# Substitutions in a minibinder against acyl carrier protein

The target was acyl carrier protein from Pseudomonadota.

Target sequence: MSAADADTFEFVVSTIRRTINEDWIADFEITSETRFNDDLELESIEFVKIADQLQAHYGDRLDIAGWLSGKSVAELIGLSVGVLTDYIEQTLAA

Starting minibinder: SNMTPEEIREEVERRTEEAARELERRLREFARERGKLPEFDDAIERNVEVLRDALRRILERNLRVDGEALVEWLFKIFRVEFQRRVRR

Co-folded model of the target and the binder:
Amino acid sequence: MSAADADTFEFVVSTIRRTINEDWIADFEITSETRFNDDLELESIEFVKIADQLQAHYGDRLDIAGWLSGKSVAELIGLSVGVLTDYIEQTLAA
Amino acid sequence: SNMTPEEIREEVERRTEEAARELERRLREFARERGKLPEFDDAIERNVEVLRDALRRILERNLRVDGEALVEWLFKIFRVEFQRRVRR
Repeated sequence: MSAADADTFEFVVSTIRRTINEDWIADFEITSETRFNDDLELESIEFVKIADQLQAHYGDRLDIAGWLSGKSVAELIGLSVGVLTDYIEQTLAA
Repeated sequence: SNMTPEEIREEVERRTEEAARELERRLREFARERGKLPEFDDAIERNVEVLRDALRRILERNLRVDGEALVEWLFKIFRVEFQRRVRR
């Protein structure tokens, strides 16, 4: 994993923790395999806020809403932090 | 686009309201079909209001975003949360 890739993961994780903002999240281990729905139990509002903050941070090079809109409900249920960070890294590298 | 700043603001507001209205309609229909509309009515209203601000920001950044795809994505995210909550 490159230094830029590690920076992406860390920023996404910090965005997740900041958005949830509850006592339990500070010590919760978040890895590439962590699932937004099953592990973090995100509310719809929280997921949208995370996407919005990431979009604002990375700018017009990303289209996170467009990318997520192409996913099925089953894909969204299984969506992991790693799949999101991979999308960001791949899009920024292109 | 060669839109003026005012034209951009007006278009963003128009599309935001269109998307929010459609999202609310889909959420209420989904909840009604499952016999949960009274239970979720206030939650739907609150979520659509907060999501309206997010919709506005997304559209402000990119007016080319497909509004139907955006509504579909938000509706899918709600269904994921709904399914989890009803199993609780």

All structures and binding outcomes described here were computed by a model, and none was measured.

## 1. E81→D

E81→D, in the binder's third helix, left predicted affinity about the same. The glutamate had rested against target E43 and hydrogen bonded to target S44, including its backbone. The shorter aspartate gave up the E43 contact but kept the bonding to S44, which may have been enough to compensate. The starting sequence remained the working design.

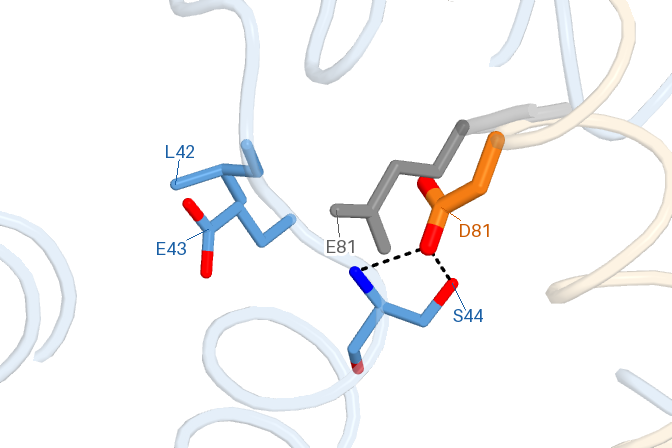
Binder E81→D, with the old side chain in gray, the new one in orange, and target L42, E43 and S44 in blue. Each close-up shows one of several predicted models, with close polar atoms joined by dashes; a bond that most other predictions lack is treated as absent in the text.

## 2. L70→V

The variant with L70→V, also in helix 3, ranked about level with the working design. Leucine and valine each only grazed target A65, so the smaller side chain probably had little to lose. Elsewhere, small gains around target S44, I45 and F47 came with the loss of a backbone hydrogen bond from binder I77 to target S44. The substitution was not kept.

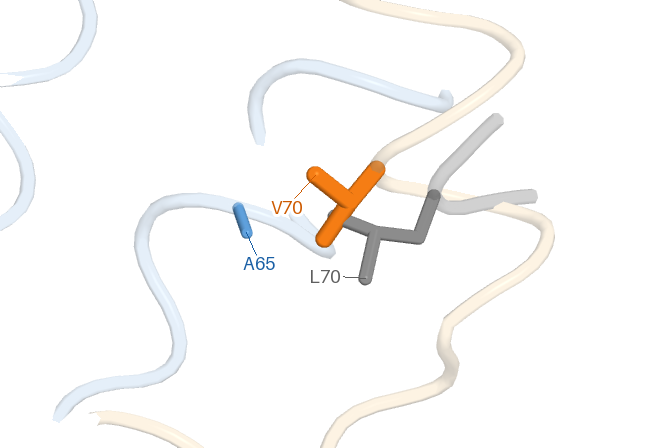
Binder L70→V beside target A65.

## 3. L74→V

L74→V in helix 3 made a better predicted binder. Both side chains lay against target V48, and the differences appeared around them. Binder N47 gained a hydrogen bond to target S44, while binder V50 and A54 met target K49 and D52, respectively. Binder R61 lost its salt bridge to target D52, and binder I77 its backbone bond to target S44. The more compact valine may have let helix 2 settle closer to the target. This variant became the working design.

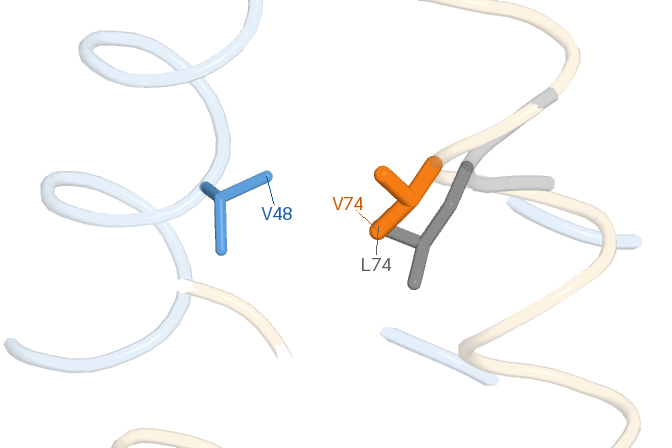
Binder L74→V next to target V48.

## 4. V50→L

Predicted affinity fell with V50→L in helix 2. Leucine touched the same target residues as valine, I45, V48 and K49, so its extra carbon found no new partner. Meanwhile, binder N47 lost contact with target I45, and binder R61 lost a salt bridge to target D60. The added bulk may have nudged the helix out of position, and valine was retained.

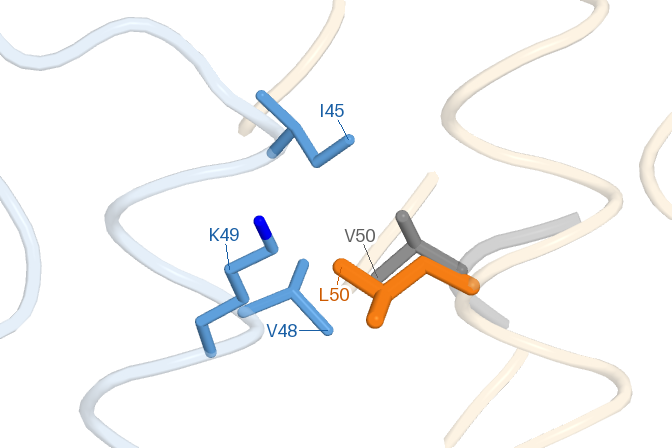
Binder V50→L with target I45, V48 and K49.

## 5. E81→D

E81→D, now made in the design carrying V74, ranked lower. Glutamate had contacted target E43 and hydrogen bonded to target S44, but this time aspartate merely brushed them and the bonds disappeared. A subtly different fit may have put S44 beyond the shorter side chain's bonding reach. A substitution tolerated in one background was thus costly in another, and E81 stayed.

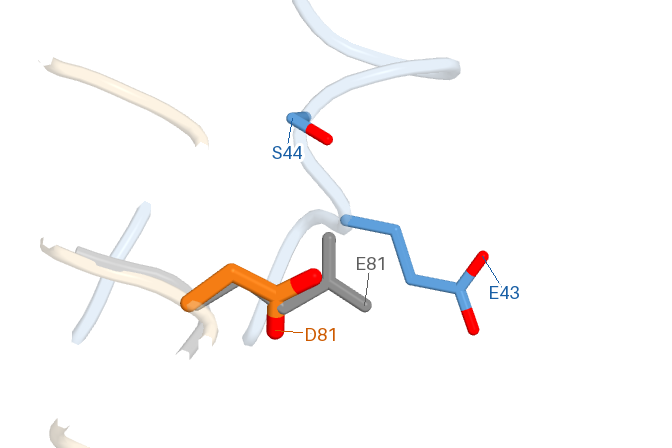
Binder E81→D near target E43 and S44.

## 6. N47→D

N47→D in helix 2 was expected to hurt binding. Asparagine had hydrogen bonded to target S44 and leaned on target I45. The model could not place the variant reliably, so its new contacts were unknown. Aspartate has a similar shape but lacks the amide's hydrogen bond donor, and its negative charge may have been unwelcome near target E43. The working design was unchanged.

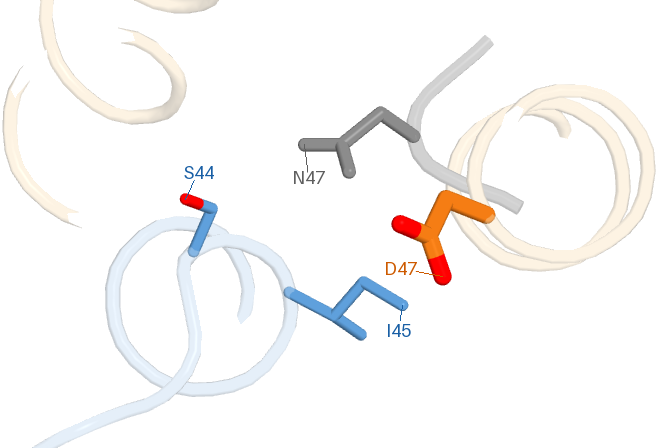
Binder N47→D alongside target S44 and I45.

## 7. V80→H

With V80→H in helix 3, the design was far less likely to bind, by the model. Valine had nestled against target N37 and I77, whereas the histidine variant yielded no dependable arrangement of the complex. A larger, polar ring probably fitted badly in a space suited to a small hydrophobic group. Valine was kept.

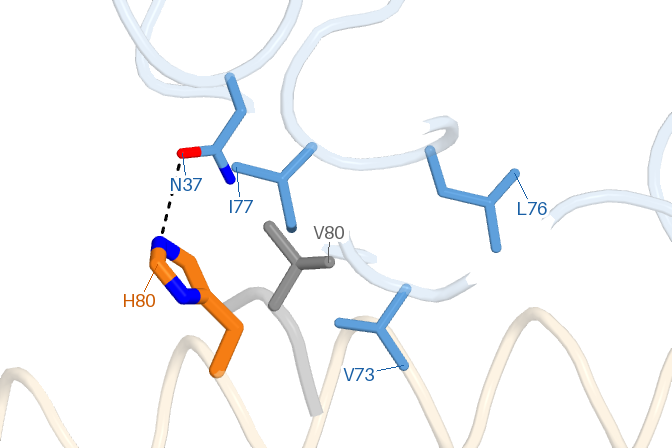
Binder V80→H among target N37, V73, L76 and I77.

## 8. R46→Y

R46→Y in helix 2 produced a much poorer predicted binder. Arginine had lain against target I45, an example of a charged residue also supplying packing surface. With tyrosine, the binder's placement became uncertain. A rigid ring may have been unable to follow the flexible arginine's path, although the modest original contact did not explain so large a drop. The variant was set aside.

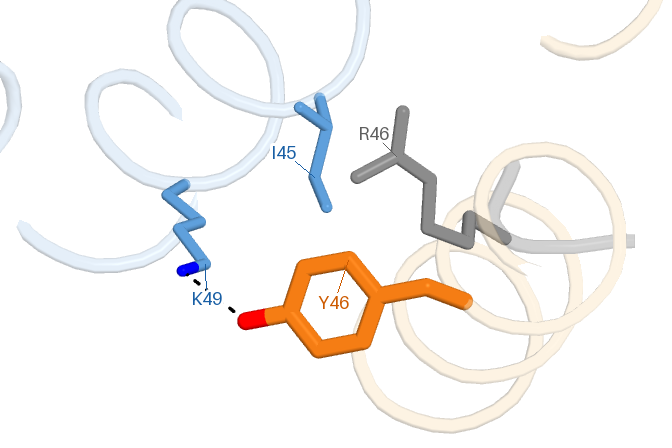
Binder R46→Y with target I45 and K49.

## 9. R84→S

R84→S in helix 3 lowered predicted affinity. Arginine had hydrogen bonded to target N37 and to the backbone of target E41 and L42, while also resting on E41. Its long side chain and donor-rich tip suited the exposed carbonyls of a loop. No trustworthy complex emerged for serine, which was probably too short to make these bonds. R84 stayed in place.

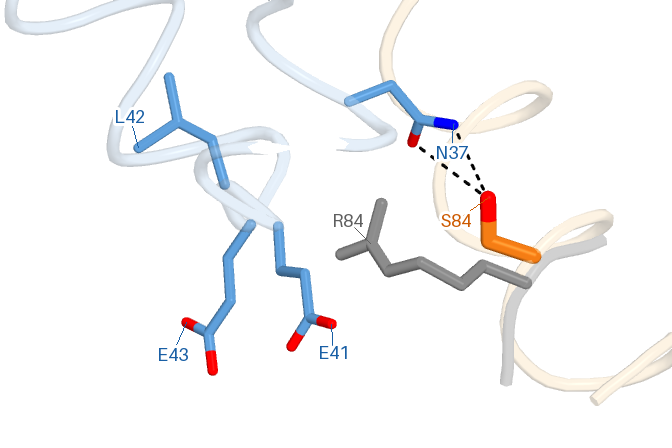
Binder R84→S facing target N37, E41, L42 and E43.

## 10. K76→W

The K76→W variant, altered in helix 3, ranked far lower than the working design. Lysine had done double duty: its carbon chain ran along target V73 and L76, and its amine hydrogen bonded to the backbone of target S69 and K71. The model did not settle on a binding geometry with tryptophan, whose broad ring presumably could not reproduce that slender fit. Lysine was retained.

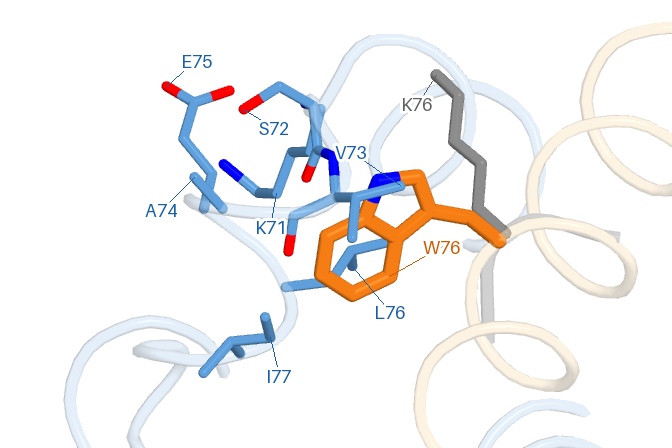
Binder K76→W, with the variant laid onto the earlier design's pose, near target K71, S72, V73 and L76.

## 11. F78→L

Predicted affinity fell sharply with F78→L in helix 3. Phenylalanine had made only glancing contact with target S44, and the variant could not be positioned with confidence, so interface contacts did not explain the result. One possibility is that the ring supported the binder's own fold and kept its helices aligned. The substitution was dropped.

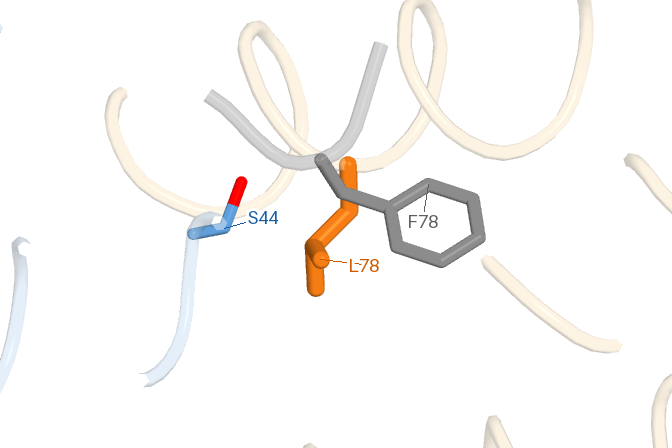
Binder F78→L near target S44.

## 12. I77→R

I77→R in the binder's third helix was expected to hurt badly. Isoleucine had sat against target S44, F47 and L76, a largely hydrophobic patch. The arginine variant had no reliable bound structure. Burying a long, charged side chain there would probably crowd the site and strip water from the charge with little compensation. The working design kept isoleucine.

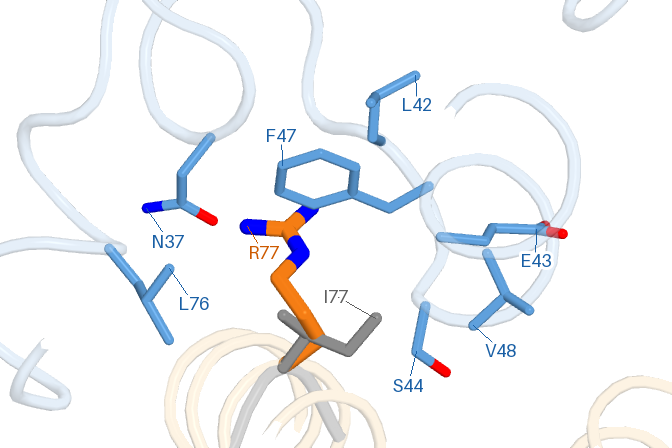
Binder I77→R, with the variant superimposed on the earlier design's pose, among target residues including S44, F47, V48 and L76.

## 13. I77→V

At the same binder position, I77→V made little difference to predicted affinity. Valine preserved the contacts with target S44 and F47 but no longer reached target L76. Set beside the arginine result, this suggested that a compact hydrophobic side chain mattered more than the precise reach of isoleucine. With no clear gain, the variant was not carried forward.

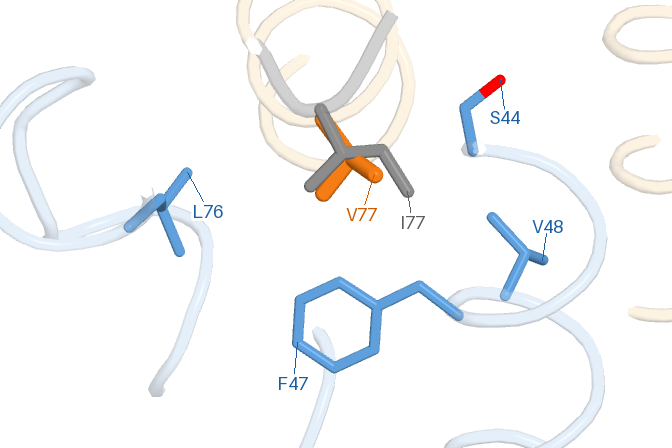
Binder I77→V with target S44, F47, V48 and L76.

## 14. A54→K

A54→K in helix 2 gave a poorer predicted binder. Alanine had fitted against target D52, and lysine formed a salt bridge with it. Helix 3 also gained some packing, but along helix 2, binder N47, V50 and R61 lost interactions with target I45, K49 and D60, respectively. Making room for lysine may have cost more than the charge pairing returned, and alanine stayed.

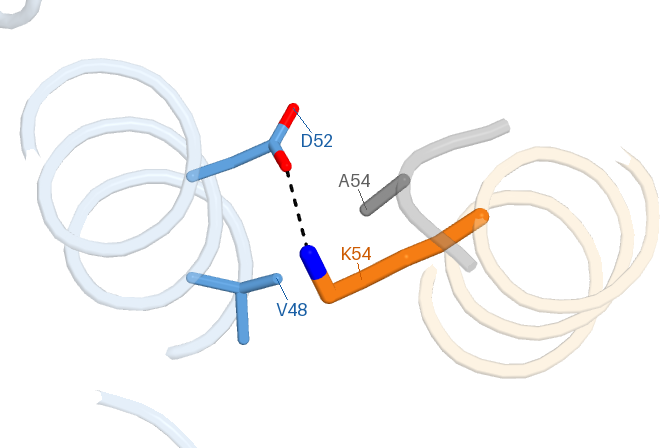
Binder A54→K beside target V48 and D52.

## 15. A43→L

Predicted affinity rose with A43→L in helix 2. Alanine had made no consistent contact with the target, and leucine only skimmed target S44, while binder N47 lost its contact with target I45. These changes did not account for the gain, which might instead have come from better packing within the binder. L43 joined V74 in the working design.

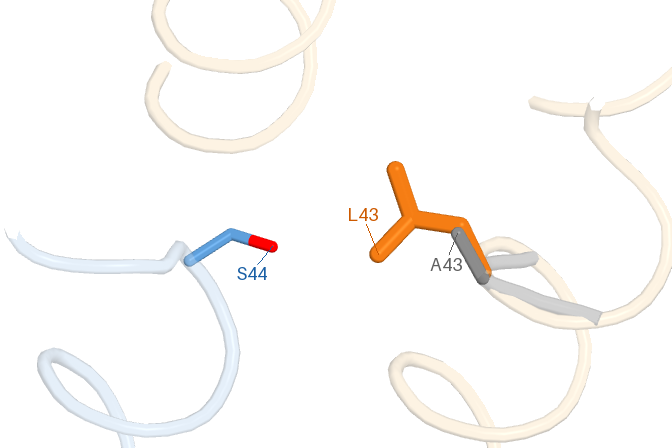
Binder A43→L close to target S44.

## 16. L70→F

L70→F in helix 3 was expected to help. In the working design, leucine had rested on target A65; phenylalanine kept that contact and extended to target V48. Shrinking this residue to valine had made no clear difference earlier, so the benefit plausibly came from a larger ring covering hydrophobic surface that neither smaller side chain reached. F70 was carried forward.

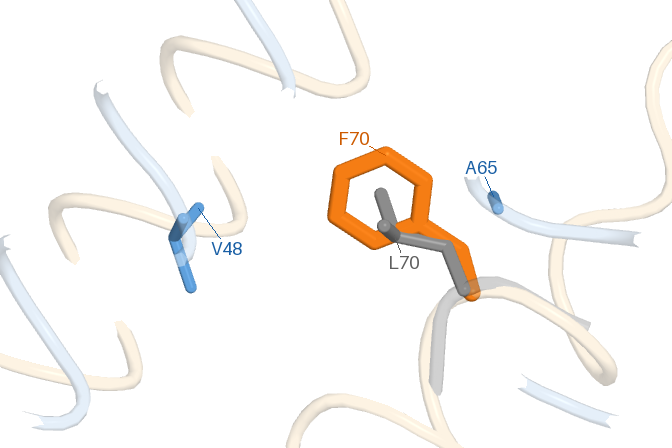
Binder L70→F with target V48 and A65.

## 17. I58→Q

I58→Q in helix 2 made the design far more likely to bind, by the model. Isoleucine had touched target Q55. Glutamine preserved that contact and added a hydrogen bond to target D52, suggesting that an amide suited this polar patch better than a hydrocarbon did. Elsewhere, binder K76 gained packing against target K71, and a close approach of like charges between binder E81 and target E43 disappeared. Binder F70 lost its contact with target V48, which was evidently dispensable in this variant. Q58 was kept.

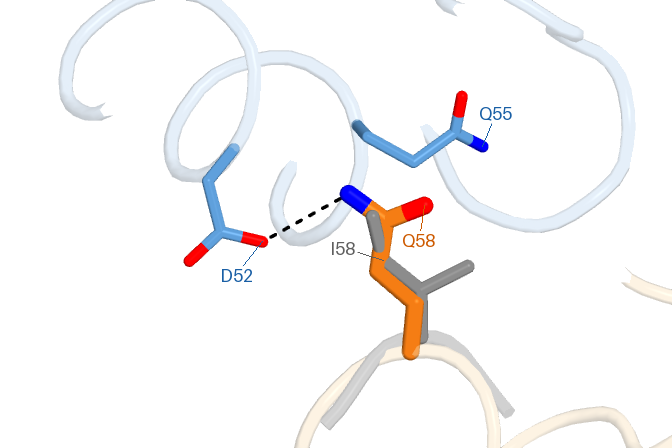
Binder I58→Q next to target D52 and Q55.

## The final design and what the target favored

The best design combined A43→L, I58→Q, L70→F and L74→V, and it ranked far higher than the start.

Final minibinder: SNMTPEEIREEVERRTEEAARELERRLREFARERGKLPEFDDLIERNVEVLRDALRRQLERNLRVDGEAFVEWVFKIFRVEFQRRVRR

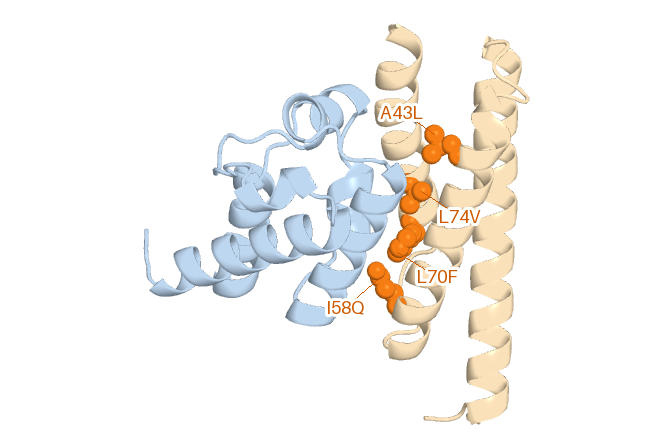
The final complex, with the target in pale blue, the binder in pale orange, and side chains that differ from the start as orange spheres.

The predictions favored a hydrophobic center on binder helix 3. Binder W73, never varied, spread across target F47, V48, A51, A65, L68 and S69. Around it, the binder did best with compact nonpolar residues: valine at 74 and 80, and isoleucine or valine at 77. Position 70 had room for an aromatic ring.

Around that center, the model preferred polar side chains with the reach to form hydrogen bonds. Binder K76 and R84 engaged the target's backbone, binder N47 and E81 met target S44, and binder Q58 joined R57 at target D52. On helix 2, the binder's small V50 and A54 ranked above longer replacements. Binder R46, L43 and F78 mattered more than their light contacts suggested.

The predictions argued against putting bulky polar or charged groups in the hydrophobic center, exchanging binder R46 or K76 for aromatic rings, shortening the side chains at binder 78, 81 and 84, or placing an acid at binder 47. Even a new salt bridge was disfavored when it came with lost contacts along the same helix.